Biochemist: Which surface of the protein ApaG does this nanobody cover? Here are the starting sequences.

Target: MYRAVTRQIEVLVEPEFLPERSSPEKQQFFWAYSITIVNGGPDSVQLKTRHWVITDGFGQQQEVRGEGVVGEQPVIGPGERYEYTSGVPLTTSSGFMTGSYQMVTEDGEAFDLAIPLFSLDSPDIRRTLN

Nanobody: QVQLQESGGGLVQAGGSLRLSCAASGRTFSINSMGWFRQAPGKEREFVATIFWFSGKTYYTDSVKGRFTISRDNAKNTVYLQMNSLKPDDTAVYYCAAAKDDSSGVARPETYDYWGQGTQVTVSS

Predicted structure:
């Protein structure tokens, strides 16, 4: 469980390696990541855009920018939470992700909600000599 | 590269049902959503329905809500469109589409990275 806080708004991330969708022999590794956004602040906020920075096991970075998440631009009221799950592929068996959501308050103020840096790890499938 | 193959189109009477299938092959592990668009003669391609692969969230254009159901079979990398209570206005070529993006712009064709060749659905009165 990874966590970051911005303006009393928590972002919780739980990544999970999906062996059934991965094919290590084809350099295909896949994770699900579950996001929970908890608004502990006094104002309603709306998620407008997302920005991801994804780093693979060789240190190569990709950026993803887009409107919303999973087909939505959710409004999260005070004391409310929003949860979603999405997926990310890598060609390496490890990497990490970080990023932000652009949020807008009821008054139209925009700010960035930090997403914690989180590792994408997979089980070691190499045999060990004993 | 992803290839999309539609099937299940045909001729059906008004009030009838059809089930469209779209099988994805190739580098499918990167797909986050799949959906359906349709294009009637002389009209722009219009959004019908989309399903997000991991969340299972579904979105429909208003004219098909309650009549069409999109679903997925993860093991077969296939999405289905169950079309019930068909009307002559549903006559169109139906295209399968797939996106790598989680975008909220599900009704915009530009959101989708891959397209099938289409299957004809004809609803007679």
């Amino acid at each position: 469980m990874y966590r970051a806080v911005t303006r009393q708004i928590e972002v919780l991330v739980e990544p999970e390696f999906l062996p059934e969708r991965s094919s290590p022999e084809k350099q295909q590794f896949f994770w699900a990541y579950s996001i929970t956004i908890v608004n502990g602040g006094p104002d309603s906020v709306q998620l407008k855009t997302r920005h991801w920075v994804i780093t693979d096991g060789f240190g190569q970075q990709q950026e993803v920018r887009g409107e919303g998440v999973v087909g939505e631009q959710p409004v999260i009221g005070p004391g409310e939470r929003y949860e979603y799950t999405s997926g990310v592929p890598l060609t390496t068996s490890s990497g990490f992700m970080t990023g932000s959501y652009q949020m807008v308050t009821e008054d139209g103020e925009a700010f960035d909600l930090a997403i914690p840096l989180f590792s994408l790890d997979s089980p070691d499938i190499r045999r060990t000599l004993n | 590269q992803v290839q999309l193959q539609e099937s299940g189109g045909g001729l059906v009477q008004a009030g009838g049902s059809l089930r469209l299938s779209c099988a994805a092959s190739g580098r499918t592990f990167s797909i986050n959503s799949m959906g359906w668009f349709r294009q009637a003669p002389g009209k722009e391609r219009e959004f019908v329905a989309t399903i997000f692969w991991f969340s299972g969230k579904t979105y429909y254009t208003d004219s098909v809500k309650g009549r069409f159901t999109i679903s997925r079979d993860n093991a077969k990398n296939t999405v289905y469109l169950q079309m019930n209570s068909l009307k002559p206005d549903d006559t169109a070529v139906y295209y399968c589409a797939a996106a790598k993006d989680d975008s909220s712009g599900v009704a915009r064709p530009e959101t989708y990275d891959y397209w099938g060749q289409g299957t004809q659905v004809t609803v007679s009165s």

Structural biologist: It covers several strands and neighbouring loops, with hydrophobic patches among charged residues. CDR1 lies against the target's R21, F30 and P89, CDR2 reaches from L18 to E72, and CDR3 meets R50, S86 and the stretch from E67 to E72. Numbering is sequential along each chain, with no antibody scheme. All structures and outcomes here are computed, not measured.

Biochemist: With that as the baseline, what does G to K at position 105 in CDR3 do?

Structural biologist: The design ranks better and becomes the baseline. Glycine has no lasting contact, whereas lysine lies against the target's E67 and forms a salt bridge, displacing the binder's R108 as its partner. The gain plausibly comes from combining charge pairing with packing.

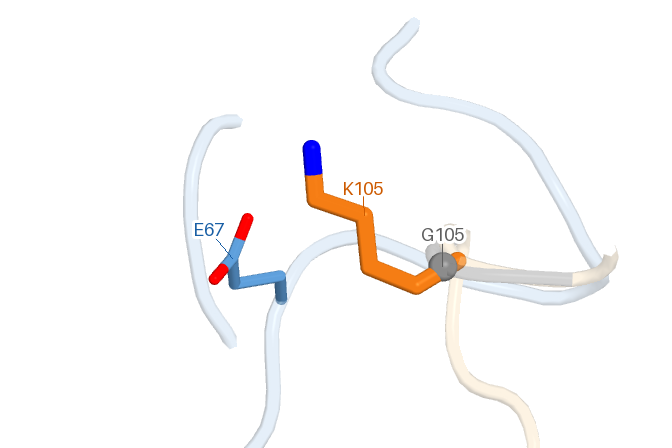
G to K at position 105 beside E67, with the old side chain gray, the new one orange and target residues blue. Only one of the repeated predictions is pictured each time, with dashes for its possible hydrogen bonds; some don't hold up in repeat predictions, and the text doesn't count them.

Biochemist: What about D to E at position 102, also in CDR3?

Structural biologist: Predicted binding is weaker. Both acids hydrogen-bond to the target's S86 and, through their backbone, to V70 and G71. Glutamate adds packing against R50 and V69 and a salt bridge to R50, but the binder's S103 loses its backbone bond to G71. The extra length may disturb the loop.

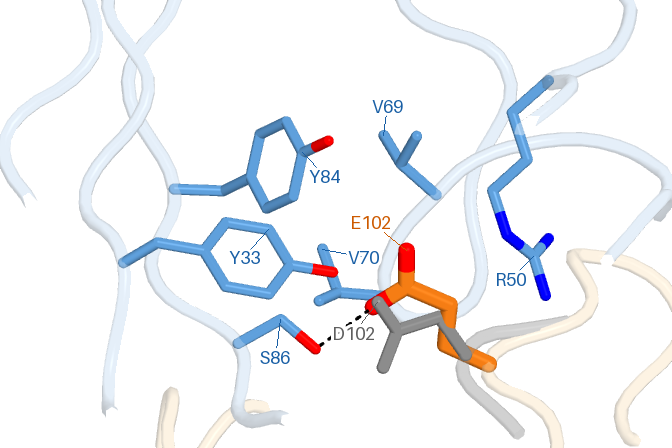
D to E at position 102, with target residues R50, V69, V70 and S86.

Biochemist: And N to T at position 32 with S to I at position 103?

Structural biologist: That ranks far worse, with no reliable pose. In the baseline, N32 in CDR1 only grazes the target's S86 and G87, while S103 bonds backbone to backbone with G71. Both replacements branch near the backbone and might crowd it, but I cannot separate them.

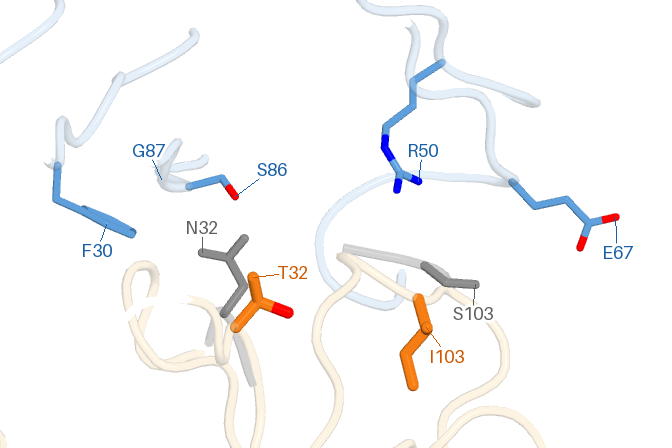
N to T at position 32 and S to I at position 103, with target residues E67, S86 and G87.

Biochemist: How does D to W at position 102 fare?

Structural biologist: It ranks far worse, and the nanobody cannot be placed confidently. A bulky indole probably does not fit where aspartate sits against the target's V70 and bonds to S86. With the glutamate result, that suggests limited room.

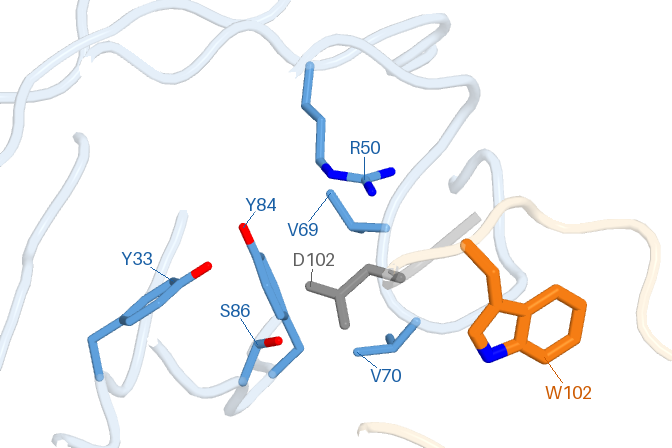
D to W at position 102, with target residues Y33, R50, V70 and S86.

Biochemist: Take S to P at position 30 with F to Y at position 52.

Structural biologist: Predicted binding is far weaker, without a dependable pose. S30 in CDR1 only brushes the target's R21, F30 and P89, and F52 in CDR2 rests on V70 and G71. Proline restricts the backbone and tyrosine adds a hydroxyl; either could be responsible.

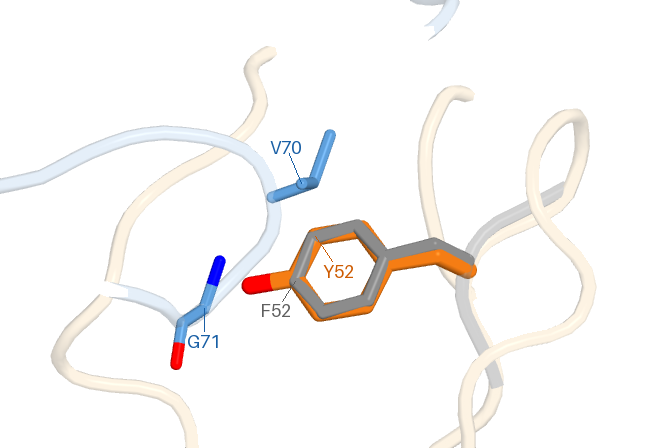
F to Y at position 52, with target residues V70 and G71.

Biochemist: What of S to W at position 30 with D to W at position 102?

Structural biologist: The pair ranks far worse and gives no trustworthy pose. Tryptophan at 102 does that alone, so we learn little about replacing the lightly engaged serine at 30.

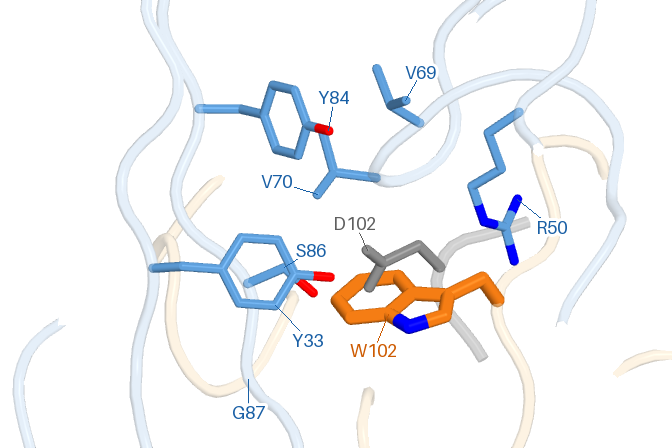
D to W at position 102, with target residues R50, V70, S86 and G87.

Biochemist: Suppose we combine F to Y at position 52 with D to W at position 101.

Structural biologist: This design ranks worse. Y52 still rests on the target's V70 and G71 and adds a hydrogen bond to the G71 backbone. W101 in CDR3 trades the salt bridge with R50 for packing on I54, V64 and P89, while the binder's D102 takes over R50. However, the binder's K57, Y59 and D102 each lose a contact with V70, which may outweigh the gains.

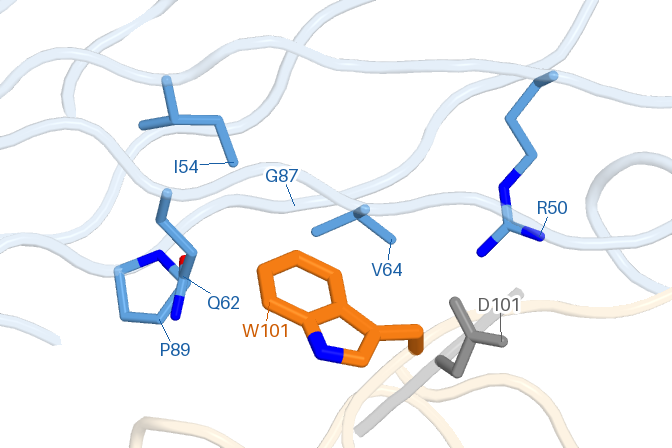
D to W at position 101, with target residues R50, I54, V64 and P89.

Biochemist: And F to L at position 29 with F to V at position 52?

Structural biologist: They rank far worse, leaving the pose uncertain. The binder's F29 in CDR1 normally packs against the target's Q28, F30 and P89, and F52 covers V70 and G71. Shrinking both rings may remove too much support.

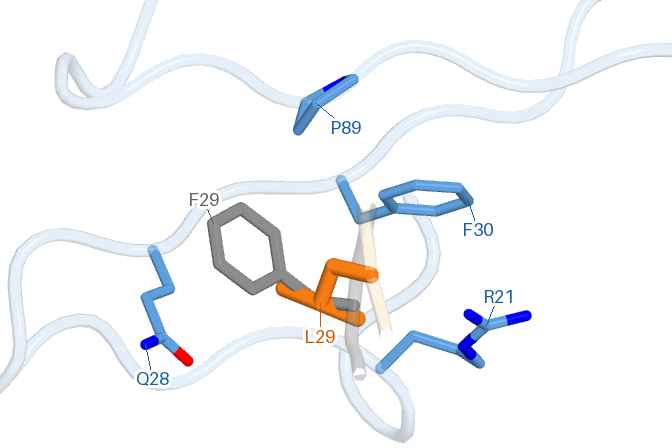
F to L at position 29, with target residues R21, Q28, F30 and P89.

Biochemist: What happens with S to I at position 30 and F to M at position 54?

Structural biologist: Predicted binding is stronger, and both substitutions enter the baseline. Isoleucine packs against the target's P89, which serine hardly reaches. Methionine in CDR2 keeps the ring's contacts with L18, F30, T85 and S86, giving up R21 and G87, and CDR3 contacts rearrange too. Added hydrophobic packing and a more adaptable side chain could both help; neither is isolated.

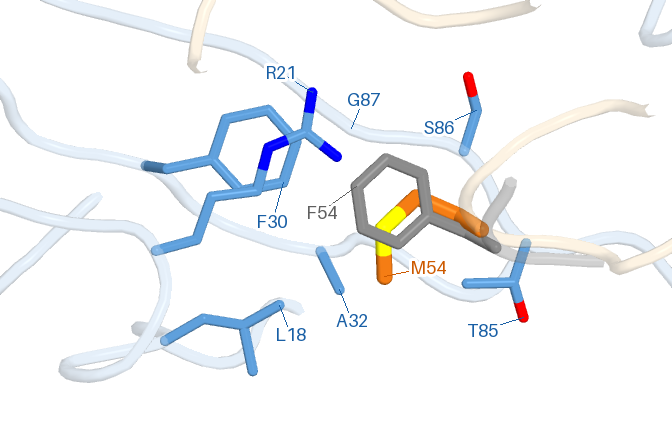
F to M at position 54, with target residues L18, F30, T85 and S86.

Biochemist: From there, how about N to Y at position 32 and M to W at position 54?

Structural biologist: The design ranks far worse. Tyrosine keeps the hydrogen bond that asparagine now makes to the target's G87 backbone, and adds packing there. Tryptophan gains R21 but loses L18 and T85, while the binder's I30 leaves P89 and Y59 loses its packing on V70. The large rings may push neighbouring residues away.

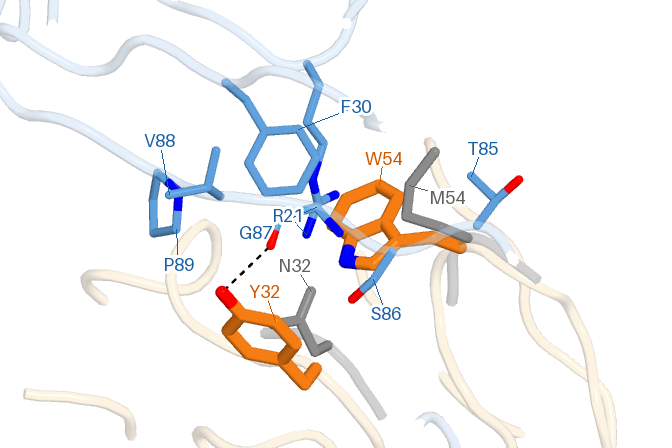
N to Y at position 32 and M to W at position 54, with target residues R21, F30, S86 and G87.

Biochemist: What about M to Q at position 54 with K to H at position 57?

Structural biologist: Predicted binding weakens. Glutamine hydrogen-bonds to the target's R21 but loses L18. Histidine in CDR2 scarcely reaches V70 and E72, where lysine provides packing and a salt bridge. Being shorter and mostly neutral, it is probably a poor substitute, though the polar glutamine may also contribute.

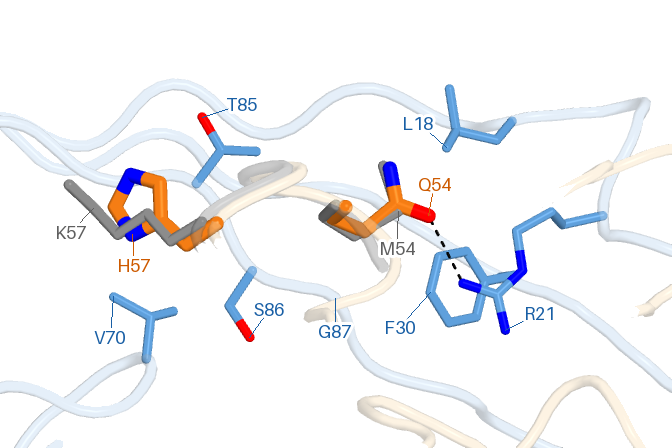
M to Q at position 54 and K to H at position 57, with target residues L18, R21, F30 and V70.

Biochemist: And S to T at position 104 in CDR3, alone?

Structural biologist: It ranks far worse. Serine hydrogen-bonds to the target's E67 backbone and lies against E72 and Q73. Threonine adds packing on G68 and G71 but loses the E67 bonds, including the one between backbones. Its extra methyl probably forces the loop out of register.

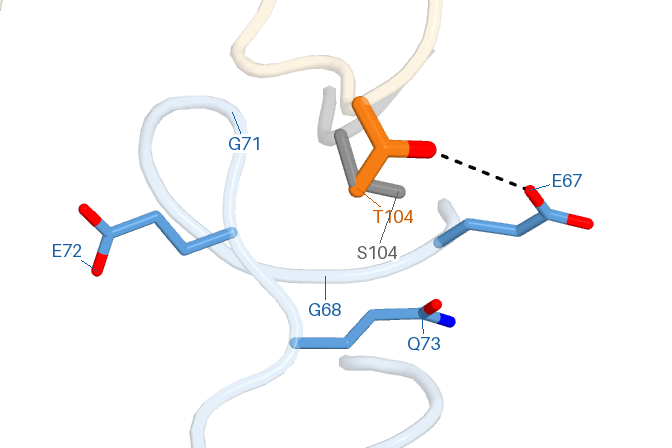
S to T at position 104, with target residues E67, G68, G71, E72 and Q73.

Biochemist: How do I to L at position 31 and N to L at position 32 fare?

Structural biologist: Together they rank better, so both join the baseline. Position 31 in CDR1 keeps its backbone bond to the target's R21. L32 exchanges the hydrogen bond to G87 for packing against F30 and G87, and the binder's D102 regains its backbone bond to V70. Leucine plausibly suits the target's aromatic ring, although the credit cannot be divided.

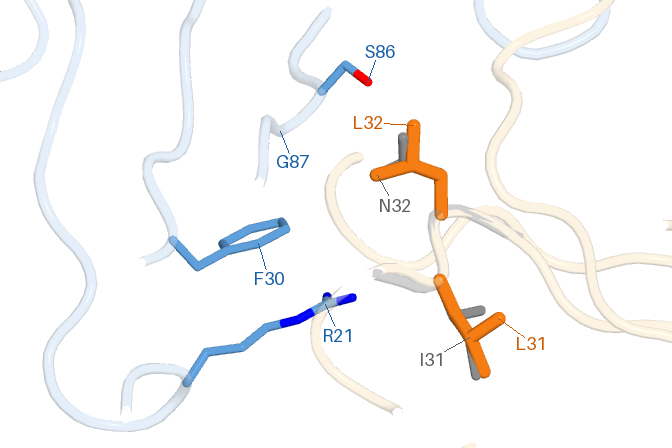
I to L at position 31 and N to L at position 32, with target residues R21, F30 and G87.

Biochemist: Consider F to W at position 29 with Y to D at position 59.

Structural biologist: Predicted binding is weaker. Tryptophan retains the old contacts and extends to the target's L90 and T91. But aspartate in CDR2 only skims G71, whereas tyrosine lies along V70, G71 and E72 and hydrogen-bonds to V70 and E72. I suspect that loss dominates, especially with an acid placed near E72.

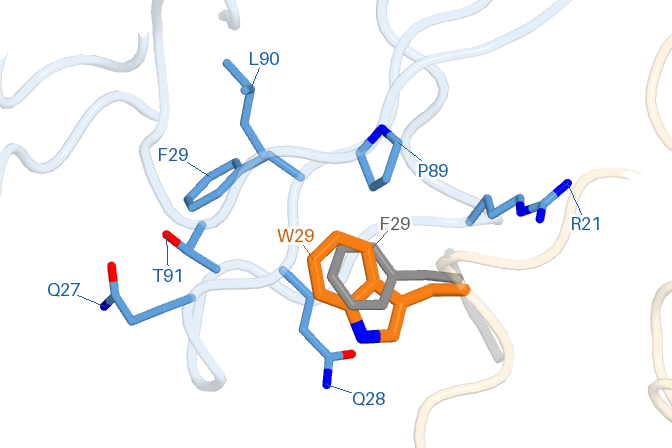
F to W at position 29, with target residues Q28, P89, L90 and T91.

Biochemist: And L to Q at position 31 with F to Y at position 52?

Structural biologist: This ranks far worse, and no convincing pose emerges. L31 bonds to the target's R21 through its backbone, which glutamine could also do, so the contacts offer little explanation. Every design with Y52 over V70 and G71 ranks worse, but it never appears alone.

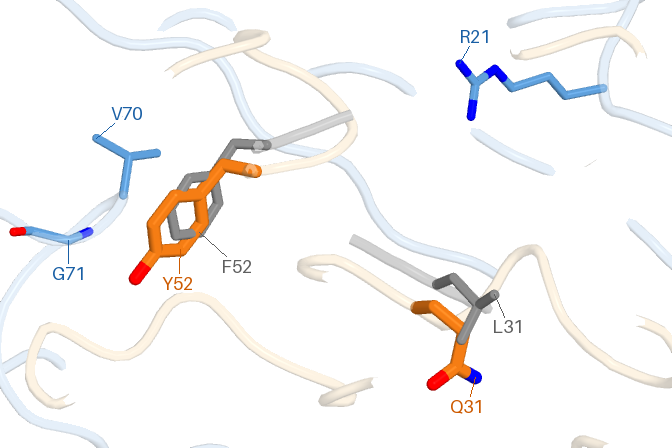
L to Q at position 31 and F to Y at position 52, with target residues R21, V70 and G71.

Biochemist: What about W to L at position 53 and S to A at position 104?

Structural biologist: The design ranks about the same, so the baseline stays. Leucine in CDR2 gives up most of tryptophan's contact with the target's R21. Alanine loses the hydroxyl's bond to E67 but, unlike threonine, keeps the one between backbones, and it also touches Q73. Small size seems more important at 104 than the hydroxyl.

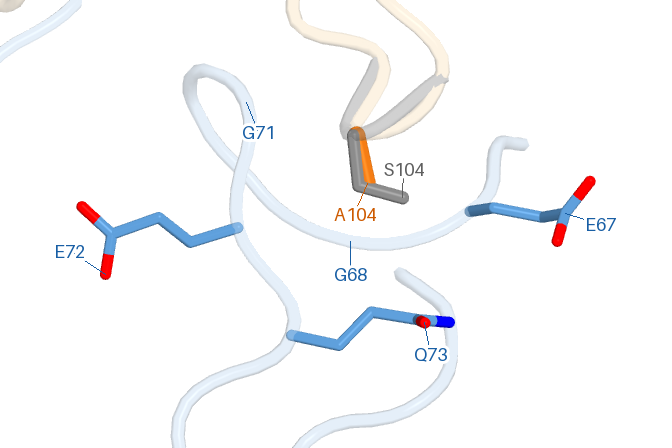
S to A at position 104, with target residues E67, G71, E72 and Q73.

Biochemist: Take F to L at position 29 with S to I at position 55.

Structural biologist: It ranks worse. L29 keeps the old contacts and adds the target's F30, while I55 in CDR2 packs against V70 and T85, which serine only grazes. Yet the binder's L32 loses F30, M54 shifts from L18 to A32, and K57 leaves V70. The new packing may come at its neighbours' expense.

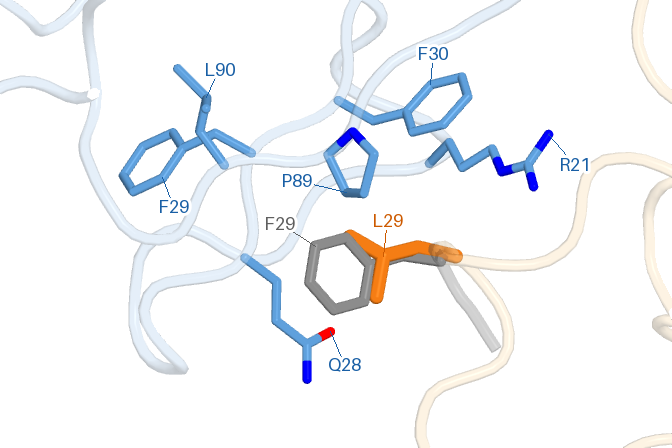
F to L at position 29, with target residues R21, Q28, F30 and P89.

Biochemist: And F to L at position 29 with L to I at position 32?

Structural biologist: Predicted binding is far weaker. L29 again reaches the target's F30, but now loses its backbone bond to R21. I32 keeps G87 and loses F30, and the binder's M54 leaves L18. Those last losses also occur in the previous design, so isoleucine cannot take all the blame.

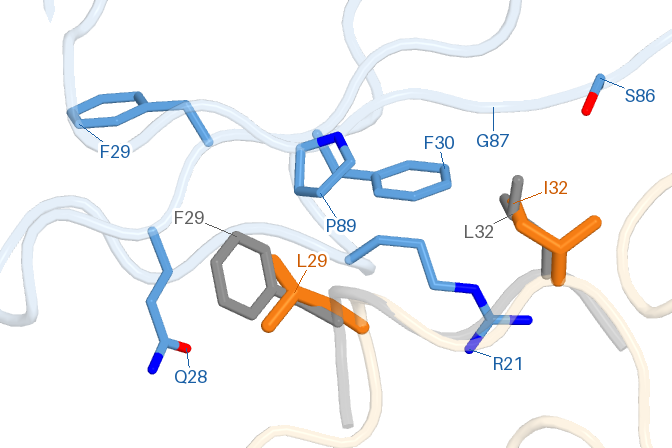
F to L at position 29 and L to I at position 32, with target residues R21, F30, G87 and P89.

Biochemist: Which design is best overall?

Structural biologist: The baseline carrying I30, L31, L32, M54 and K105. It ranks far better than the start, with a confidently predicted interface in which the binder's R108 again pairs with the target's E67, alongside K105.

Final nanobody: QVQLQESGGGLVQAGGSLRLSCAASGRTFILLSMGWFRQAPGKEREFVATIFWMSGKTYYTDSVKGRFTISRDNAKNTVYLQMNSLKPDDTAVYYCAAAKDDSSKVARPETYDYWGQGTQVTVSS

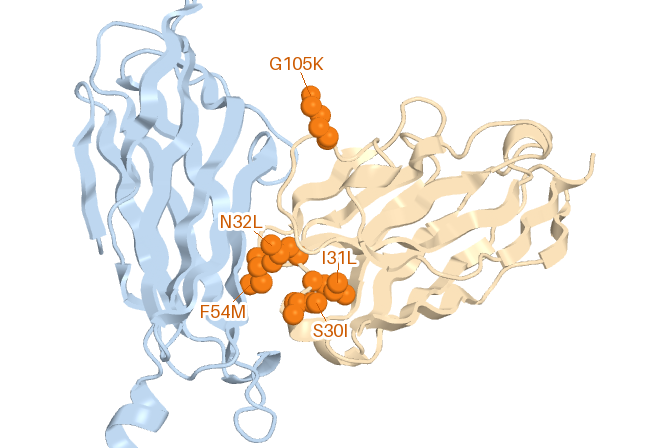
The final complex, with the target pale blue, the binder pale orange and side chains differing from the start as orange spheres.

Biochemist: So what does ApaG want from a binder?

Structural biologist: The predictions favor hydrophobic CDR1 side chains, F29, I30 and L32, over the target's Q28, F30, G87 and P89, with backbone bonds from positions 29 and 31 to R21. In CDR2, they favor a flexible, nonpolar M54 against the target's L18 and F30, and aromatic F52 and Y59 along V70 and G71. Charges should be complementary: the binder's K57 with E72, K105 and R108 with E67, and D101 with R50. CDR3 does best with a short acid at 102 and a small residue at 104, preserving backbone bonds to the target's E67, V70 and G71.

The clearest things to avoid are longer side chains at 102 and threonine at 104. Large rings introduced at 32 and 54 together, and replacements at 29, 52, 57 or 59, also look unfavorable, though that evidence comes from paired substitutions. New contacts seldom pay off in these predictions when they displace established ones.